Substitutions in a minibinder against a Diploptera punctata lipid-recognition protein

A leucine on a short loop between two strands is the landmark of this site on the MD-2-related lipid-recognition domain-containing protein of Diploptera punctata. Its partner is a helical minibinder of 89 residues. All structures and binding effects here are computed estimates, and only experiments could confirm them.

Target sequence: MKGNFSAFLVAILTGLSSVKATPYEVCTSPDFPEPADLRVTDCEETPCNFHRGKDVYAEVDFMPPQDMTKLTPWVQATVLGGTVNYTLPEQDGCKTLKEGQECPLKKDEKYTFVLDLPILKAYPKVSLFVQLTLLDGDTQEAVACFKIEGKVK

Starting binder sequence: GNNEKFQKILEIFMKIVKIMKEILKKKKKKGDDEQDELEDELEAFYFVAEQMYEQGEQGQFSEQQQEQQLQYMIYRLEKFFQRLLKLLQ

Backbone model:
């Protein structure tokens, strides 16, 4: 078998293609599964800048561990030791998948959830952690989770 | 249940922070980055306490979550007080 130029090239390109991924913290206590990838717009390094009056936009790739008909996003913000829930304007995660994707979701296929998080002008200028957990809406099982540090400007 | 205790403690936290903000406002020096940062953090703490109060009324926190969150907030309040004392010297 000839040395696989494609396999060697894929290994190099896989390392290079991670340049646009946004680093994140894994969710522990409880341990939730990681996303397949996270891309926060205008954020290649944390803390991400969250500008008041603008939305934070992110794409979250994930692979359901089972067939799913309902997808529920759960957003939490932790500020100075206090954790609060944030209710997204659209609470049905099936409606905020990337264009061309819809529920039901098939096991082990890759889907992209689009997070659009408004940062209001009234928000204080502080650092916070944003946790997004994607839940199976029927079982309440977490299928992807990440935490990311942001700084409100 | 325990929501009543949680809500009362959060109200006390908000009152303490309001007093700290008023003290800091009276001692404000223009262009002091440390003072400006403390003001922003006190405002954020107050905002979070208000949100926790509202969400607690809706039953969004377990007893364990309530206890853990209050302990973290007490620790943060102690740190705010220490920073305020330093600025008043």
């Amino acid at each position: 078998m000839k040395g696989n130029f494609s396999a060697f090239l894929v290994a190099i390109l896989t390392g290079l293609s991670s340049v646009k991924a946004t680093p994140y913290e894994v969710c522990t206590s409880p341990d939730f599964p990681e996303p397949a990838d996270l891309r926060v717009t205008d954020c290649e390094e944390t803390p991400c800048n969250f500008h008041r009056g603008k939305d934070v936009y992110a794409e979250v790739d994930f692979m359901p561990p089972q067939d799913m008909t309902k997808l529920t996003p759960w957003v939490q913000a932790t500020v100075l030791g206090g954790t609060v829930n944030y209710t997204l304007p659209e609470q049905d995660g099936c409606k905020t998948l990337k264009e061309g994707q819809e529920c039901p979701l098939k096991k082990d296929e890759k889907y992209t959830f689009v997070l659009d998080l408004p940062i209001l002008k009234a928000y204080p200028k502080v650092s916070l952690f944003v946790q997004l957990t994607l839940l199976d809406g029927d079982t309440q099982e977490a299928v992807a989770c990440f935490k990311i540090e942001g700084k409100v400007k | 249940g325990n929501n009543e205790k949680f809500q009362k403690i959060l109200e006390i936290f908000m009152k303490i922070v309001k007093i700290m903000k008023e003290i800091l406002k009276k001692k404000k020096k223009k262009g002091d980055d440390e003072q400006d940062e403390l003001e922003d953090e006190l405002e954020a703490f107050y905002f979070v306490a208000e949100q926790m109060y509202e969400q607690g009324e809706q039953g969004q926190f377990s007893e364990q979550q309530q206890e853990q969150q209050l302990q973290y907030m007490i620790y943060r309040l102690e740190k705010f007080f220490q920073r305020l004392l330093k600025l008043l010297q």

On the target, that leucine, Leu80, lies with Gly81 between Val79 and a strand running from Gly82 through Thr83 and Val84 to Asn85. Another loop supplies Tyr123, Pro124, Lys125 and Val126. The binder meets this largely nonpolar surface with its second and third helices and the loop joining them. Every substitution is in the binder, and each mutant is compared with the parent, the best design so far.

A44I enlarges an alanine on the second helix that rests against the target's Pro124 and Val126. The mutant is predicted to bind more weakly. It has no reliable docked position, so new contacts cannot be assigned. Isoleucine branches close to the backbone and may need more room than a spot fitted to a methyl group offers.

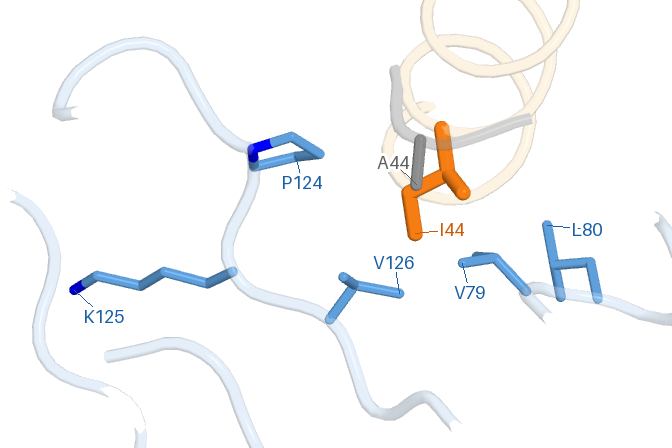
A44I near target Pro124 and Val126, with the old side chain in gray, the new one in orange and the target's residues in blue. The close-ups each come from a single predicted structure, whose polar contacts are dashed; the text counts only contacts that most of the models share.

Q55Y replaces a second-helix glutamine that lies against the target's Val84 and Asn85 and hydrogen bonds to the Asn85 backbone. The modelled interface deteriorates sharply, and the binder's placement becomes uncertain. A rigid ring probably cannot put a polar group where the glutamine amide meets the strand.

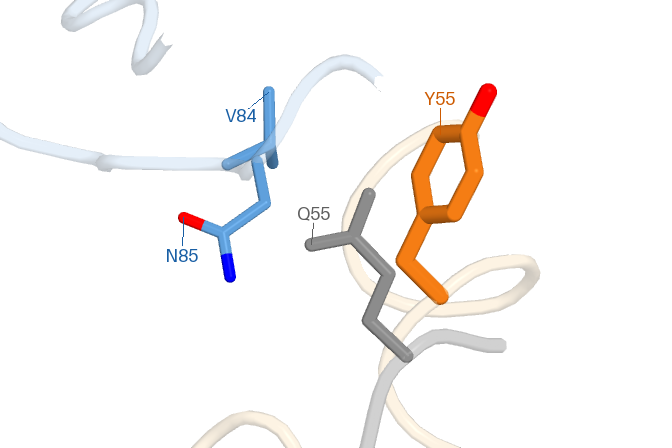
Q55Y beside target Val84 and Asn85.

A44L puts leucine in place of the alanine facing target Pro124 and Val126. This is predicted to be harmful, and no dependable binding mode emerges. Leucine suits helices and branches farther out than isoleucine, so their shared bulk is the likelier problem.

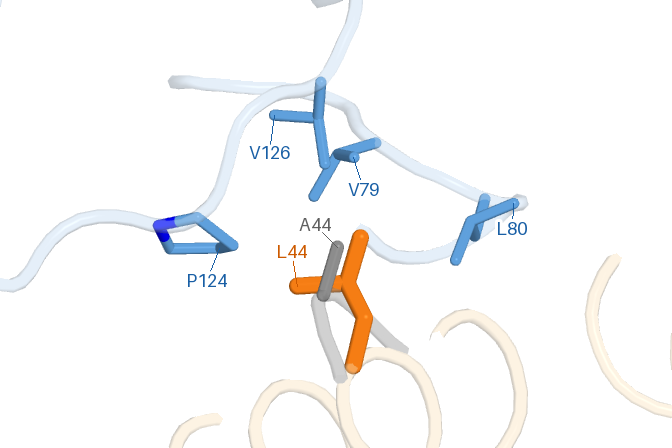
A44L with target Val79, Leu80, Pro124 and Val126.

R76K exchanges one long, positive side chain for another on the third helix, where the arginine leans on target Leu80. The substitution is predicted to be tolerated, with no real gain or loss, and the parent stays. Lysine still touches Leu80, as the binder's Phe45 and Phe80 now do too. The arginine's guanidinium group seems dispensable for this contact.

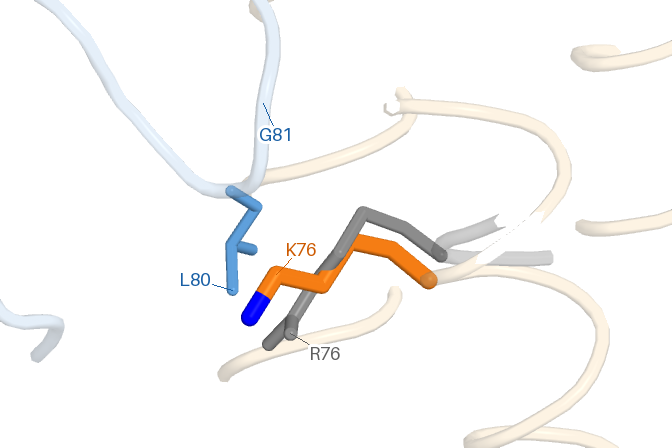
R76K next to target Leu80 and Gly81.

D40E, Q55M and Y72T come together. In the parent, Asp40 touches target Lys125, Gln55 bonds to the Asn85 backbone, and Tyr72 on the third helix covers target Gly81. The combination is predicted to weaken binding greatly. With no trustworthy model of the complex, the cause cannot be isolated, though methionine's lack of an amide at position 55 is a plausible contributor.

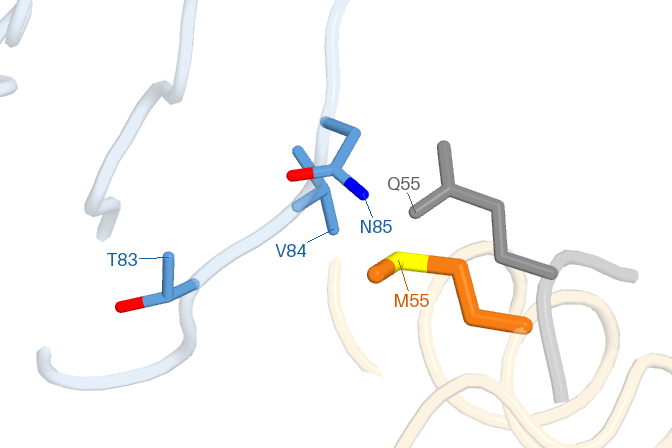
Q55M alongside target Thr83, Val84 and Asn85.

Q55F alone swaps the glutamine bonded to target Asn85 for a nonpolar ring. Weaker binding is predicted, again without a settled pose. Phenylalanine cannot supply the hydrogen bond, and the two aromatic mutants together suggest that extra hydrophobic surface does not make up for it. Nothing in the contacts explains why tyrosine fares worse.

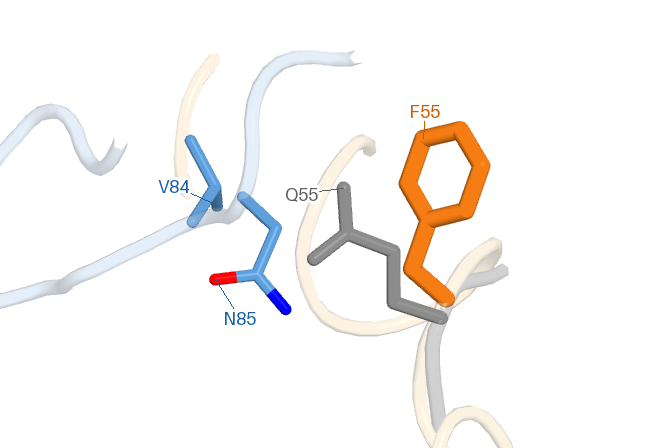
Q55F near target Val84 and Asn85.

D40G, Q51R and M52G alter the binder's aspartate beside target Lys125 and the glutamine and methionine that both contact target Val84. This mutant is predicted to bind much more weakly and cannot be docked with confidence. Two glycines may loosen the second helix while removing packing surface, and arginine brings a charge next to a valine, but these effects cannot be separated.

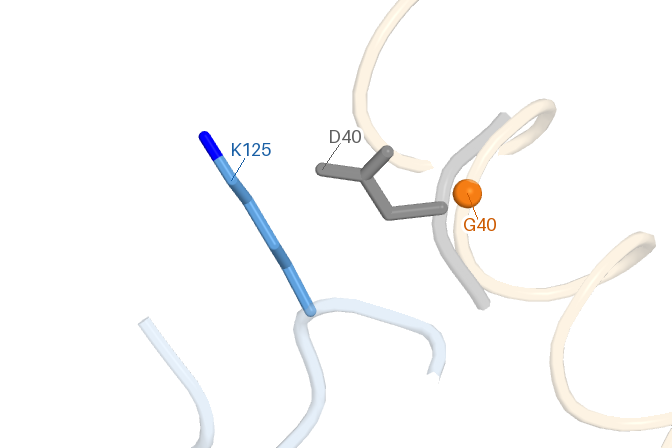
D40G with target Lys125.

D40R, E41D and Q51F change binder residues that touch target Lys125, Leu80 and Val84, respectively. Together they are predicted to be severely damaging, and the pose is left unresolved. Arginine could repel the lysine, aspartate has less reach toward the leucine, and phenylalanine could crowd the strand. Any or all might contribute.

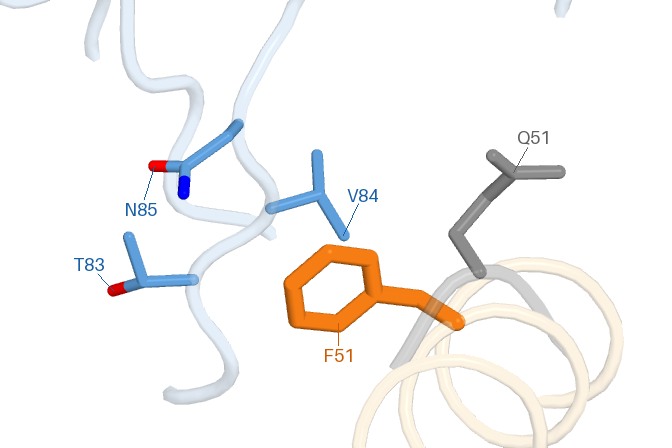
Q51F beside target Thr83, Val84 and Asn85.

A44E introduces an acid at the alanine that sits on target Pro124 and Val126. The modelled interface deteriorates badly, leaving no credible arrangement of the two chains. Glutamate adds bulk, like isoleucine and leucine, and would probably also bury a charge against nonpolar side chains, which may account for the larger penalty.

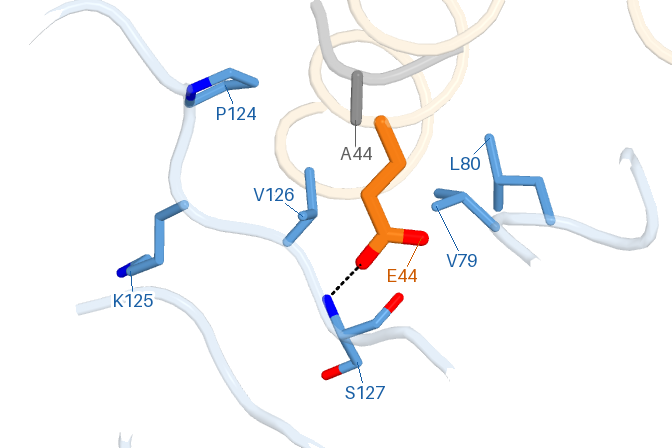
A44E amid target Val79, Leu80, Pro124, Lys125 and Val126.

D40L makes the binder's aspartate next to target Lys125 hydrophobic. Predicted binding is essentially unchanged, so the parent is kept. The leucine settles against target Val126 instead, while the binder's Arg76 loses its contact with Leu80. Gains and losses may cancel, and a negative charge at position 40 appears unnecessary.

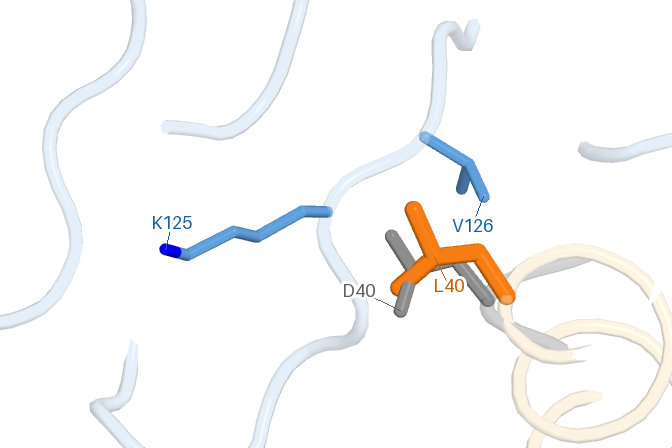
D40L near target Lys125 and Val126.

E41P, M52A and R76N replace the binder's Glu41 and Arg76, both against target Leu80, and Met52, against target Val84. The set is predicted to be harmless but no improvement, and it is not carried forward. Pro41 only grazes Leu80 and Val126, and Ala52 hardly reaches Val84. Asn76, however, keeps contact with Leu80 and hydrogen bonds to its backbone, while the binder's Met73 meets target Gly82 and its Phe80 meets Leu80. These additions along the third helix may offset thinner packing along the second.

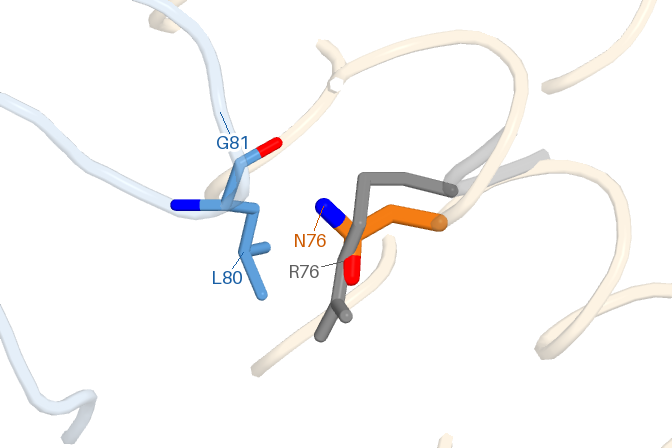
R76N with target Leu80 and Gly81.

F47K, Q69A and F80Y involve the binder's Phe47, which lies on target Tyr123, Gln69, which hydrogen bonds to the backbone of target Thr83, and Phe80, which just brushes target Leu80. Far weaker binding is predicted, with no convincing docked structure. Losing an aromatic contact and a backbone hydrogen bond at once could explain this, although no single substitution can be blamed.

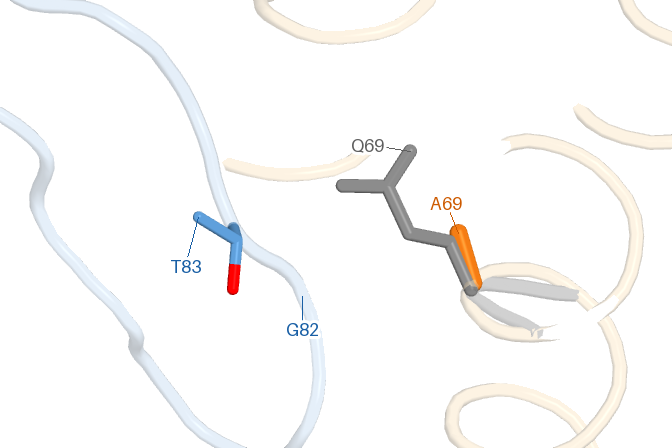
Q69A, with the mutant overlaid on the earlier design's pose, near target Gly82 and Thr83.

E41Q removes the charge from the binder's glutamate that lies against target Leu80. It is predicted to strengthen binding, and this mutant becomes the parent. Glutamine makes the same contact, so the contacts alone do not explain the gain. A neutral amide of similar size probably costs less to strip of water beside a leucine than a carboxylate does.

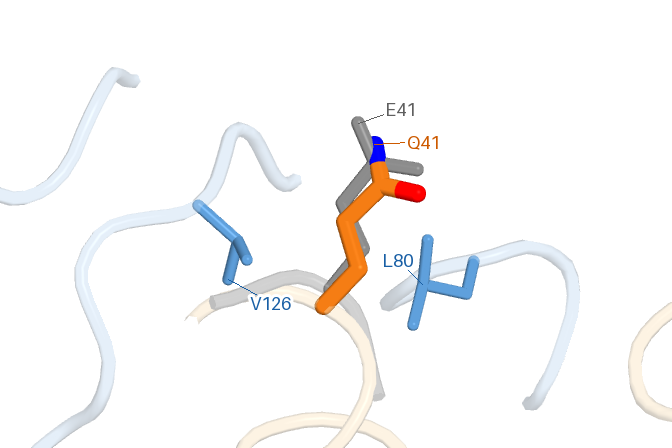
E41Q beside target Leu80 and Val126.

M52L, Q69N and E78I are added to the parent carrying E41Q. In that parent, Met52 touches target Gly82, Gln69 bonds to the Thr83 backbone, and Glu78 has no consistent contact with the target. The modelled interface improves, and all three are carried forward. Leu52 rests on target Val84, the shorter Asn69 preserves the bond to Thr83, and Ile78 remains out of steady contact. The binder's Phe80 also engages target Leu80. Closer nonpolar packing and a less flexible hydrogen-bonding side chain may both help, but the credit belongs to the group.

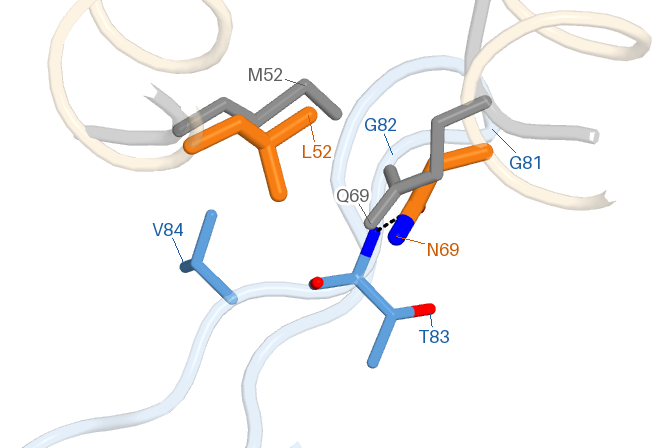
Q69N and M52L along the target's Gly81, Gly82, Thr83 and Val84.

E43Q, Q51M and Q55H act on the second helix. Glu43 makes no lasting target contact in this parent, Gln51 touches target Val84, and Gln55 lies against target Asn85 and bonds to its backbone. The trio is predicted to be very harmful, and the binder has no well-defined position. Histidine can form hydrogen bonds but may lack glutamine's reach and geometry. That would fit the earlier results at position 55, though the other two substitutions may share the cost.

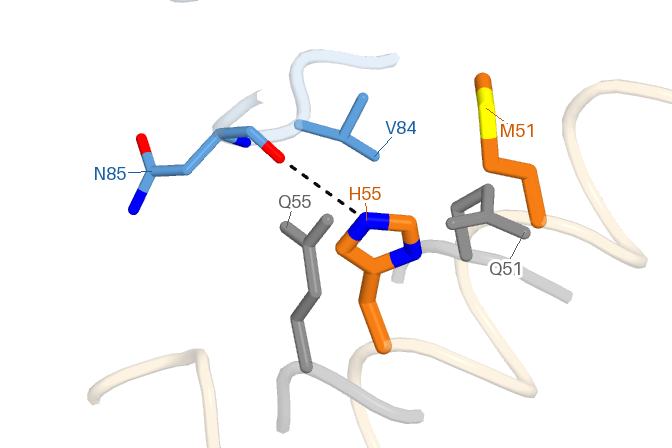
Q55H and Q51M near target Val84 and Asn85.

Q60L replaces the glutamine in the binder's connecting loop that hydrogen bonds to target Asn85. The mutant is predicted to bind more weakly than the parent. Leucine makes only glancing contact with Asn85, so a polar interaction seems to be given up with little packing in return.

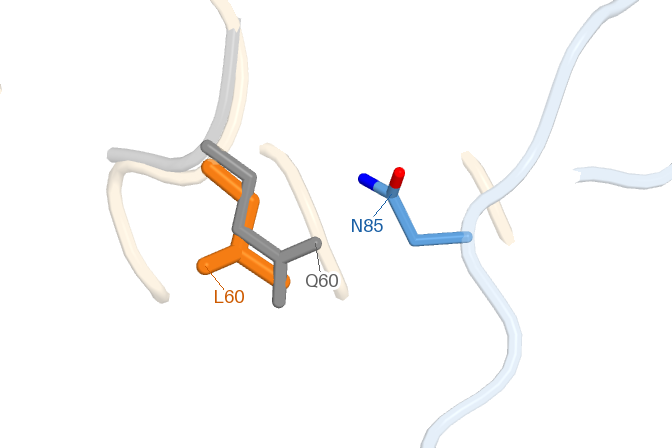
Q60L with target Asn85.

Y72G removes the binder's tyrosine ring from its place over target Gly81. This is predicted to be advantageous, and the substitution is kept. Gly72 scarcely touches target Leu80 and Gly81, so no new contact at this position explains the result. Glycine usually destabilizes a helix, but here the space it frees may let the third helix sit more comfortably against the target loop.

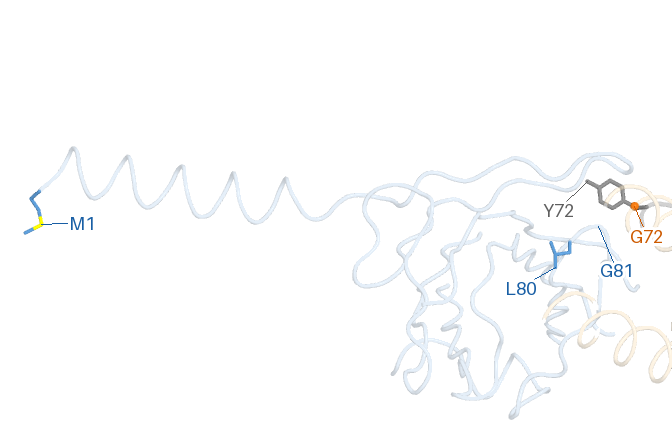
Y72G near target Met1, Leu80 and Gly81.

The best design overall carries E41Q, M52L, Q69N, Y72G and E78I. It is predicted to bind much more tightly than the starting design, and its interface is modelled with confidence.

Final binder sequence: GNNEKFQKILEIFMKIVKIMKEILKKKKKKGDDEQDELEDQLEAFYFVAEQLYEQGEQGQFSEQQQEQNLQGMIYRLIKFFQRLLKLLQ

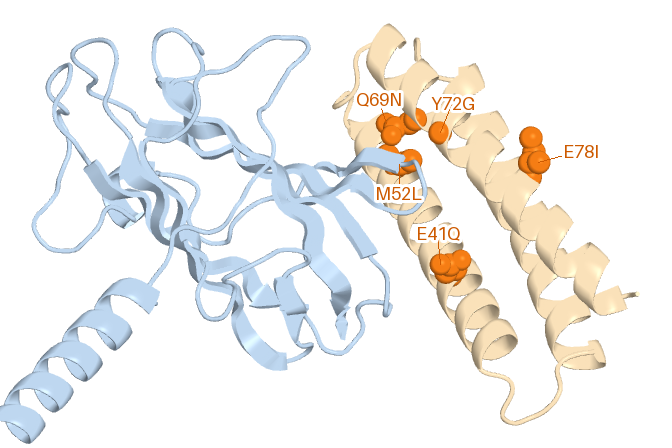
The whole final complex, with the target in pale blue, the binder in pale orange and the side chains that differ from the start as orange spheres.

For this target, the predictions favor a close nonpolar fit around Leu80 together with hydrogen bonds along the neighboring strand. The binder surrounds Leu80 with Gln41, Phe45, Arg76 and Phe80. Neutral glutamine is preferred to glutamate at position 41, while position 76 also accepted lysine in the starting design. Binder Val48 covers target Val79 and Gly82, Met73 meets Gly82, and Gln51 and Leu52 cover Val84.

Along the strand, the predictions favor amide side chains on the binder: Asn69 for the Thr83 backbone, Gln55 for the Asn85 backbone and Gln60 for Asn85. Small residues are favored where the target's loops approach, with alanine at binder position 44 against Pro124 and Val126, and glycine over tyrosine at 72 near Gly81. The changes to avoid, by these estimates, are added bulk or charge at 44, aromatic rings at 55, and a nonpolar replacement such as leucine at 60.